The target is a gammaproteobacterial ribonuclease P protein component: MTNTVFPRQVRLLTAGDYRRVFDGADAKAQTKQILILARRNDLGFARLGLIVAKKHAKRAVDRNQIKRIVRESFRHHQTELENFDCVVLSRAGAKDLDKDQLRHMVDQLWTRLRTSHGHRPRSKKSR

The starting design is a 63-residue minibinder: MSKRKKEIIDFLWKIYKYLYLEDTEEAKRKFYNALKNKTIEEMLDYVSEKEFDFEPLYNLENE

Predicted starting complex, target first:
């Protein structure tokens, strides 16, 4: 039965999950290289979504390293994030940070996100 | 272009703006022109191939 393998329609439903976070984030934290948006869910656990820009990190190995560091950081903070759907966007410059710099940045962003209370985002603009 | 196609392009443009911090009318026009004659499936494939890795939300404990 081909209908049980979950065709590309599942991707559209998941895009809806991303859209939900973008349209109504409860918490936000960012640097020039990394943006985290979070929206409350009712699942009883935190989820992580990743969007990595390709124009400034064209090699898959570089993008996969960014994803790995973000996933590991998320895993260490997951209990503190509880019922949040978190979307992490990796921008220009993220691949140019060494592993320790990127990990430290992401760890601090989780802390800022958790303590922000979600209603006063401070946007950082590139000027 | 259909209402649904416009909704999908608008959403993809929003991701693009957050990722590249680019919000000029010229950039928007170029982005829309690249997608407007594609089917929705072609739009999603194009963006995933050219612009950004876009993966479903997962609980990492479930692999």

The site combines target helices bearing Y18, F22, R63 and K67, strands bearing I51, V52 and L89, and loops bearing K54, K55 and R91. Every swap is made in the binder. All structures and binding outcomes here are predictions, with no affinity measurements behind them.

## Round 1

Q: Do D53E and N59W make the predicted association less stable?

A: No, more stable, and they enter the working design. The longer loop acid keeps salt bridges to target R63 and K67 but leaves K54. In helix 4, W59 trades target F45 for packing and a backbone hydrogen bond with A15. Neither swap can be credited alone.

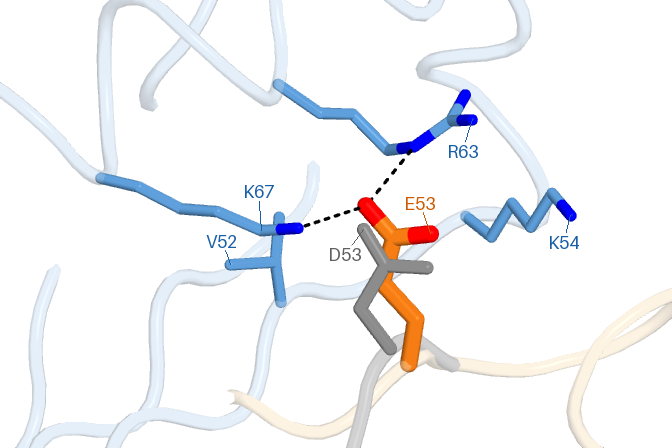
D53E beside target V52, K54, R63 and K67, with the old side chain gray, the new orange and target residues blue. Dashes in these pictures mark polar contacts in a single prediction; a bond that most other predictions lack is treated as absent in the text.

## Round 2

Q: Should we expect I15Y and E49Q to change binding?

A: Yes, for the much worse, so both are dropped. I15 in helix 1 packs against target F22 and I51, while E49 only grazes K54. Tyrosine may be too bulky, but the variant has no reliable pose to check.

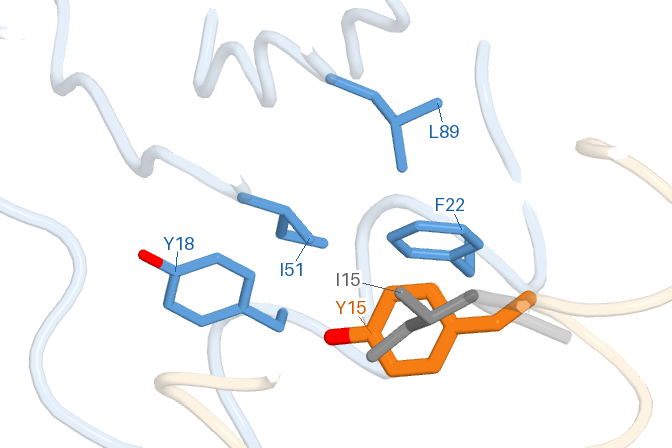
I15Y among target Y18, F22, I51 and L89.

## Round 3

Q: Can Y18E and E53D be regarded as beneficial for predicted engagement?

A: No, they are inconsequential and are not kept. In helix 1, E18 gives up packing on target F22 and L37 for a salt bridge to R91, perhaps an even trade. D53 still pairs with target R63 and K67.

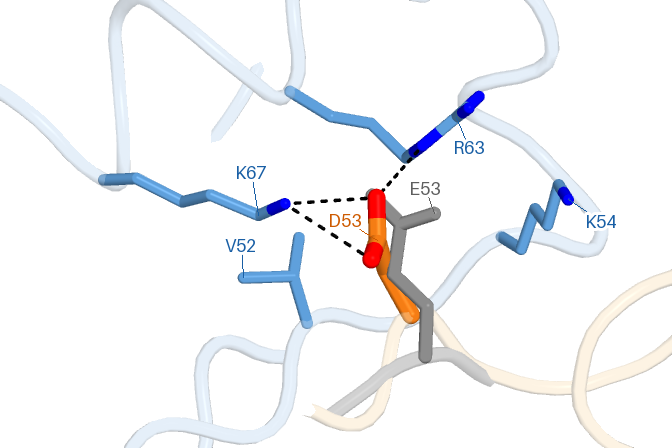
E53D beside target V52, K54, R63 and K67.

## Round 4

Q: Is predicted binding lower or higher after L19F, Y20K, Y58F and E63T?

A: Far lower, and none stays. Y20, ending helix 1, packs on target A53 and K55 and hydrogen-bonds to the backbone of K54 and K55. Lysine loses all this and puts a positive charge near K55, a plausible cause. F19 and F58 gain contacts without rescuing the design, and position 63 makes no steady contact.

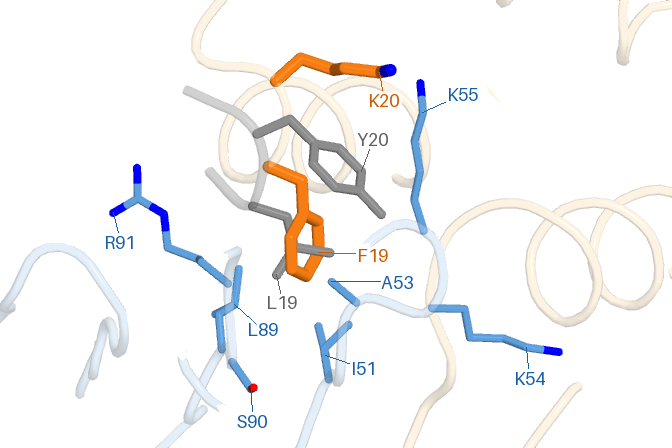
L19F and Y20K near target I51, A53, K55 and L89.

## Round 5

Q: Do F11Y, E53K, P56A and W59Y make the modelled association less stable?

A: Yes, and they are discarded. K53 loses the salt bridges to target R63 and K67, as one might expect from reversing the charge. Y11 shifts from target Y18 toward A15, A56 gains T14 and Y18, and Y59 trades A15 for L13, so the cause is not isolated.

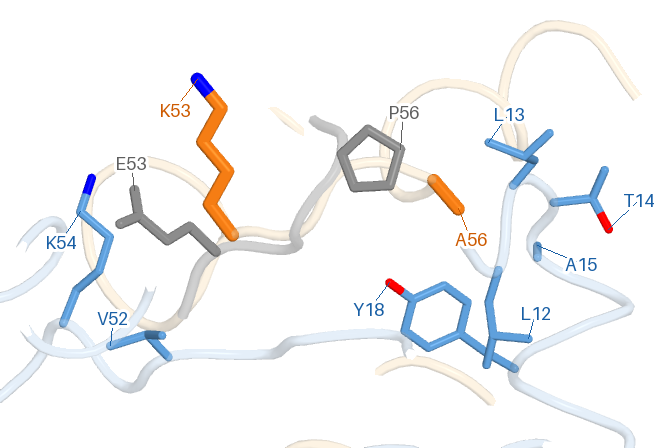
E53K and P56A near target T14, Y18, V52 and K54.

## Round 6

Q: Should we expect F11N, K14N, Y16W and Y20F to leave binding intact?

A: Yes, about intact, and the working design stands. In helix 1, N11 exchanges some packing for a hydrogen bond to target A15's backbone, N14 loses the salt bridge to D23, and W16 loses the hydrogen bond to K55. F20 still packs on target A53 and K55, suggesting that the ring matters more than the hydroxyl.

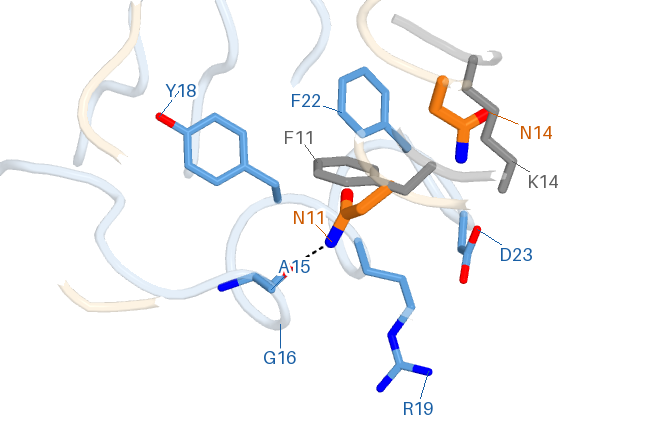
F11N and K14N near target A15, R19, F22 and D23.

## Round 7

Q: Are L21I, S48A, E51R and E53M beneficial for predicted engagement?

A: No, they are strongly detrimental and are dropped. I21 and A48 keep their predecessors' contacts. However, R51 in helix 3 loses the salt bridge to target K55, and M53 those to R63 and K67. Removing acids from such a basic surface probably hurts, though binder Y16 and Y20 also lose hydrogen bonds.

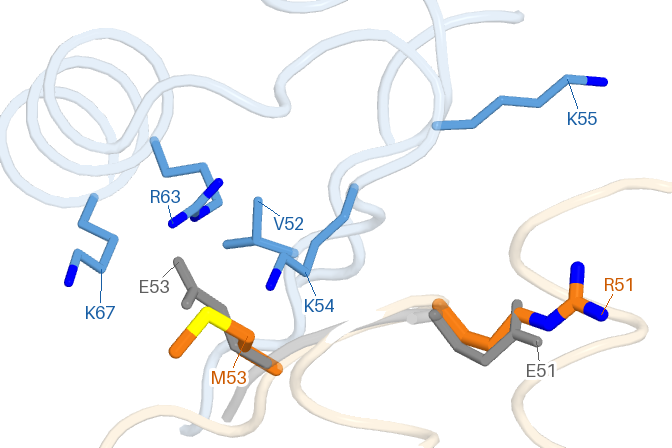
E53M and E51R beside target K54, K55, R63 and K67.

## Round 8

Q: Is modelled binding lower or higher after K14N and K50N?

A: Neither; it is essentially the same, and we keep the working design. N14 loses the salt bridge to target D23 and most contact with F22, so these look dispensable. Position 50 only brushes target K55 either way.

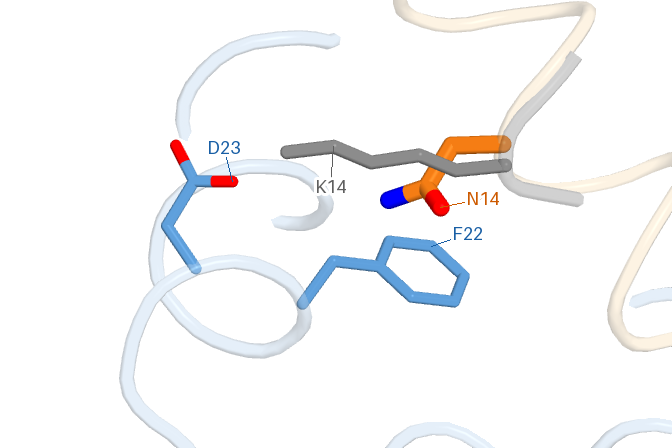
K14N beside target F22 and D23.

## Round 9

Q: Do K14Y, F52W, E55F and P56F make the predicted association less stable?

A: Yes, much less, and none is kept. Three large rings enter the loop where F52 packs on target I51 and E55 pairs with R71. Crowding and lost charge are plausible causes, but the model finds no dependable pose.

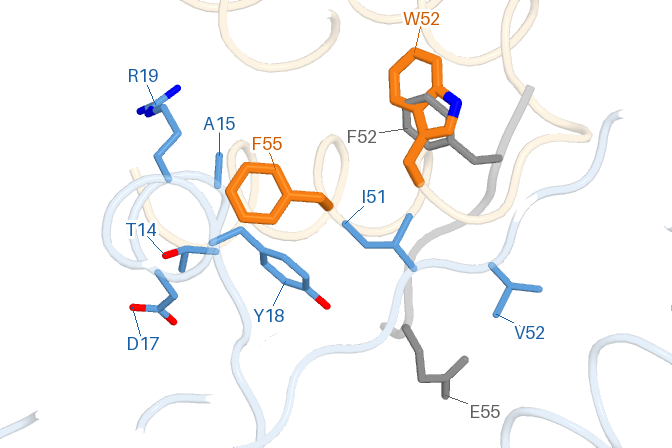
E55F and F52W laid onto the earlier design's pose, near target A15, Y18, I51 and V52.

## Round 10

Q: Should we expect L21S and S48N to change binding?

A: No, they leave it about intact and are not adopted. S21, just past helix 1, largely gives up leucine's packing on target R91, apparently at little cost. N48 keeps the hydrogen bond to target K54, which uses the binder's backbone and needs no particular side chain.

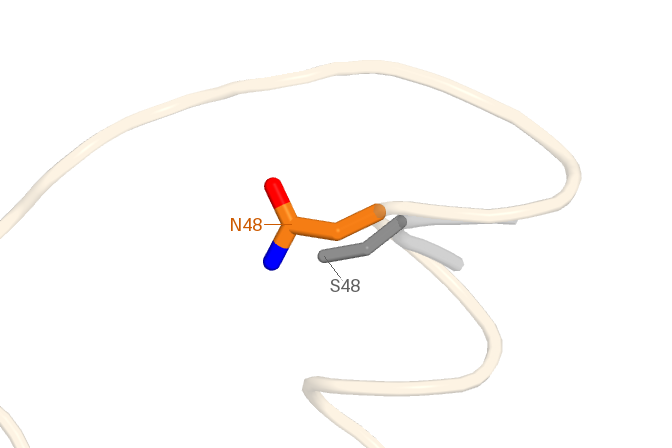
S48N, with no target residue close enough to be drawn.

## Round 11

Q: Can F11Q, S48G, F52Y and F54N be considered beneficial for computed engagement?

A: No, they are very detrimental and are discarded. Three phenylalanines that cover target Y18, F22 and I51 between them become more polar, and glycine may loosen helix 3. Weaker hydrophobic packing is a reasonable guess, though no trustworthy pose emerges.

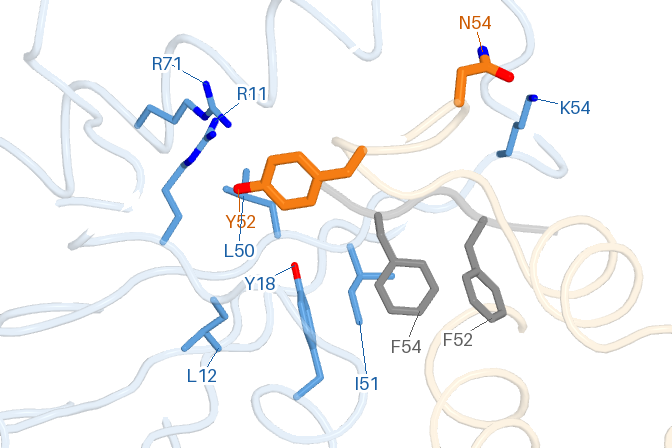
F52Y and F54N laid onto the earlier design's pose, near target Y18, L50, I51 and K54.

## Round 12

Q: Is predicted binding lower or higher after F54M and P56G?

A: Higher, and both join the working design. M54 packs on target Y18 and I51 as phenylalanine does, while G56, like proline, barely meets the target. Binder L19 gains target I51, but binder E55 leaves L50. Added flexibility may let the loop settle better; the contacts alone do not explain the gain.

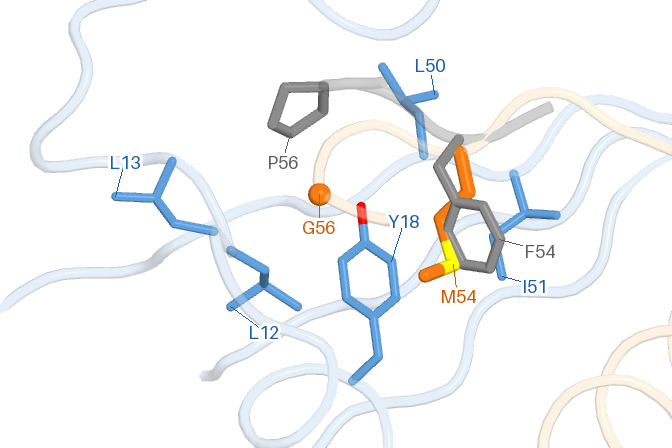
F54M and P56G near target L13, Y18, L50 and I51.

## Round 13

Q: Do Y18V, L21E, A34K and W59S make the modelled association less stable?

A: No, more stable, and all are carried forward. E21 adds a salt bridge to target R91. Small S59 keeps contact with target T14 and moves its hydrogen bond from L13's backbone to A15's, while binder M54 gains A15. V18 sheds most of tyrosine's contacts, and K34 in helix 2 has no steady partner. The credit cannot be divided.

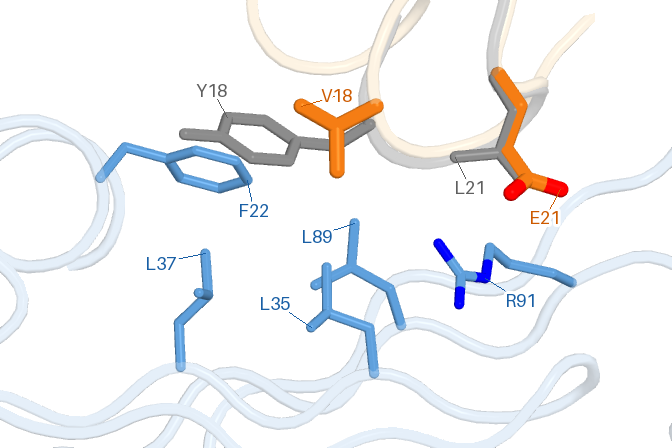
Y18V and L21E near target F22, L35, L37 and R91.

## Round 14

Q: Should we expect M54F and S59K to leave binding intact?

A: No, they change it for the worse and are dropped. F54 keeps target Y18 and I51 but loses A15. K59 loses serine's packing on target T14 and hydrogen bond to A15. Both swaps retreat from A15, which may explain the decline.

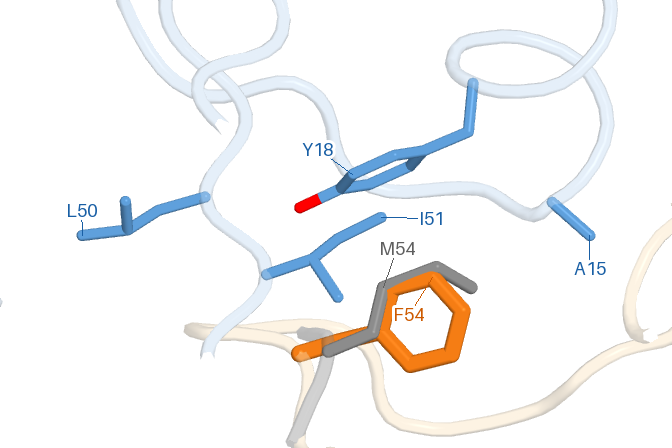
M54F beside target A15, Y18, L50 and I51.

## Round 15

Q: Are E21D and S59E beneficial for predicted engagement?

A: No, they are detrimental, and neither stays. The shorter D21 loses the salt bridge to target R91. E59 still packs on target T14 but loses the hydrogen bond to A15, and binder M54 leaves A15 too. Either change could be responsible.

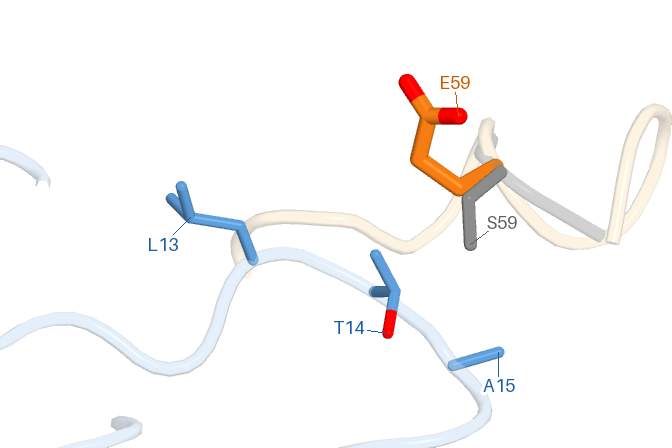
S59E beside target L13, T14 and A15.

## Round 16

Q: Is computed binding lower or higher after F11V, I15T, Y20E and E21N?

A: Far lower, and all are discarded. V11 loses target Y18 and R19, T15 loses F22, and N21 loses R91. E20 gains a salt bridge to target K55 but surrenders tyrosine's packing and hydrogen bonds. Complementary charge seemingly cannot make up for so much lost contact along helix 1.

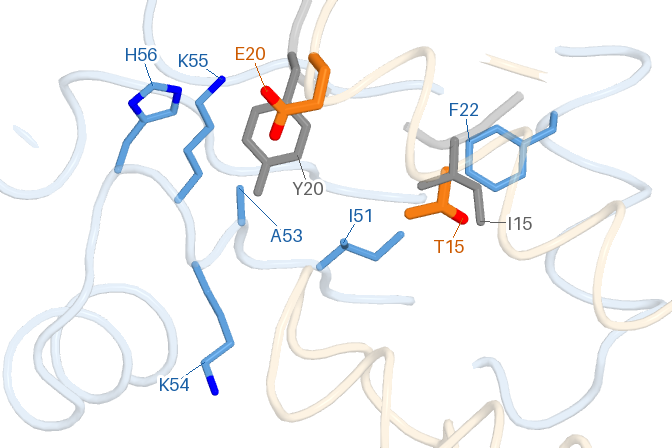
Y20E and I15T near target F22, I51, A53 and K55.

## Round 17

Q: Do F11T, L19A, F52W and E53D make the predicted association less stable?

A: Yes, much less, so the working design stands. A19 loses target I51 and A53, retaining only L89, and T11 trades its packing for a hydrogen bond to R19. W52 still meets target I51, and D53 keeps its salt bridges and adds K54. Thinner packing from helix 1 is the likeliest cause.

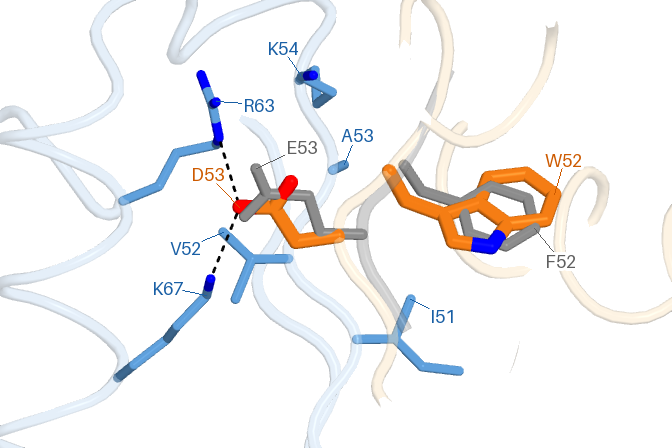
E53D and F52W near target I51, K54, R63 and K67.

## Round 18

Q: Should we expect K14A and Y20K to change binding?

A: Yes, greatly for the worse, and they are dropped. A14 loses target D23 and most of F22, but similar losses are tolerated in round 8. That points to K20, which again replaces the ring's packing and hydrogen bonds with a like charge beside target K55.

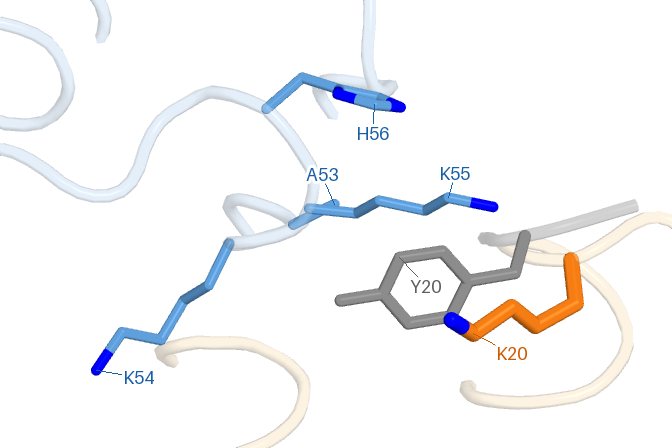
Y20K beside target A53, K54, K55 and H56.

## Round 19

Q: Can E21L and E53D be regarded as beneficial for modelled engagement?

A: No, they are inconsequential and are not kept. L21 packs on target R91 without the salt bridge, while D53 adds one to K54. Either the changes offset each other or neither matters much.

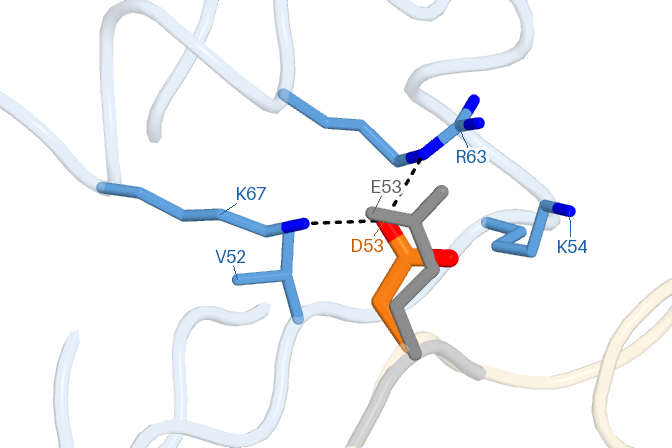
E53D next to target V52, K54, R63 and K67.

## What the predictions favor

The best design comes from round 13 and is predicted to bind far better than the start, with a confidently modelled interface: MSKRKKEIIDFLWKIYKVLYEEDTEEAKRKFYNKLKNKTIEEMLDYVSEKEFEMEGLYSLENE

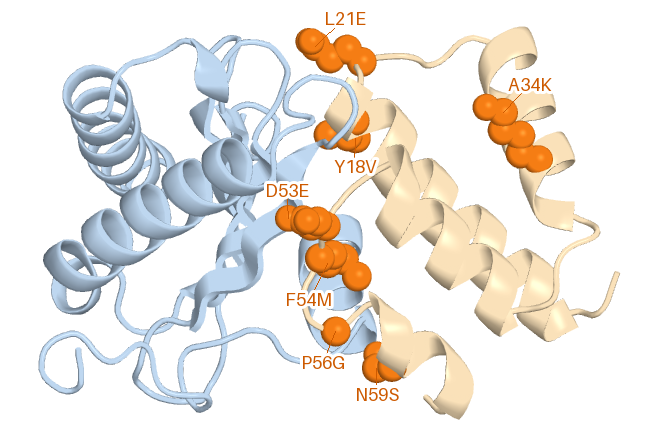
The whole final complex, with the target pale blue, the binder pale orange and side chains that differ from the start as orange spheres.

The predictions favor hydrophobic cover for target F22, I51, A53 and L89, supplied by binder I15, L19 and F52, with an aromatic ring at binder 20 against target A53 and K55. Variants altering 15, 19 or 52 all fare much worse, though always alongside other swaps. Binder F11 adds packing, but asparagine is tolerated there in one combination.

Along the target strand, the models favor backbone pairing from binder 51 and 53, with acids facing target K55, R63 and K67. Either aspartate or glutamate serves at 53. Near target A15, they favor flexible M54 and G56 and a small hydrogen-bonding S59. Binder 14, 18 and 21 appear more forgiving.

They argue against a charged residue at binder 20, removing the acid at 53, crowding the loop with large rings, and stripping several hydrophobic contacts at once.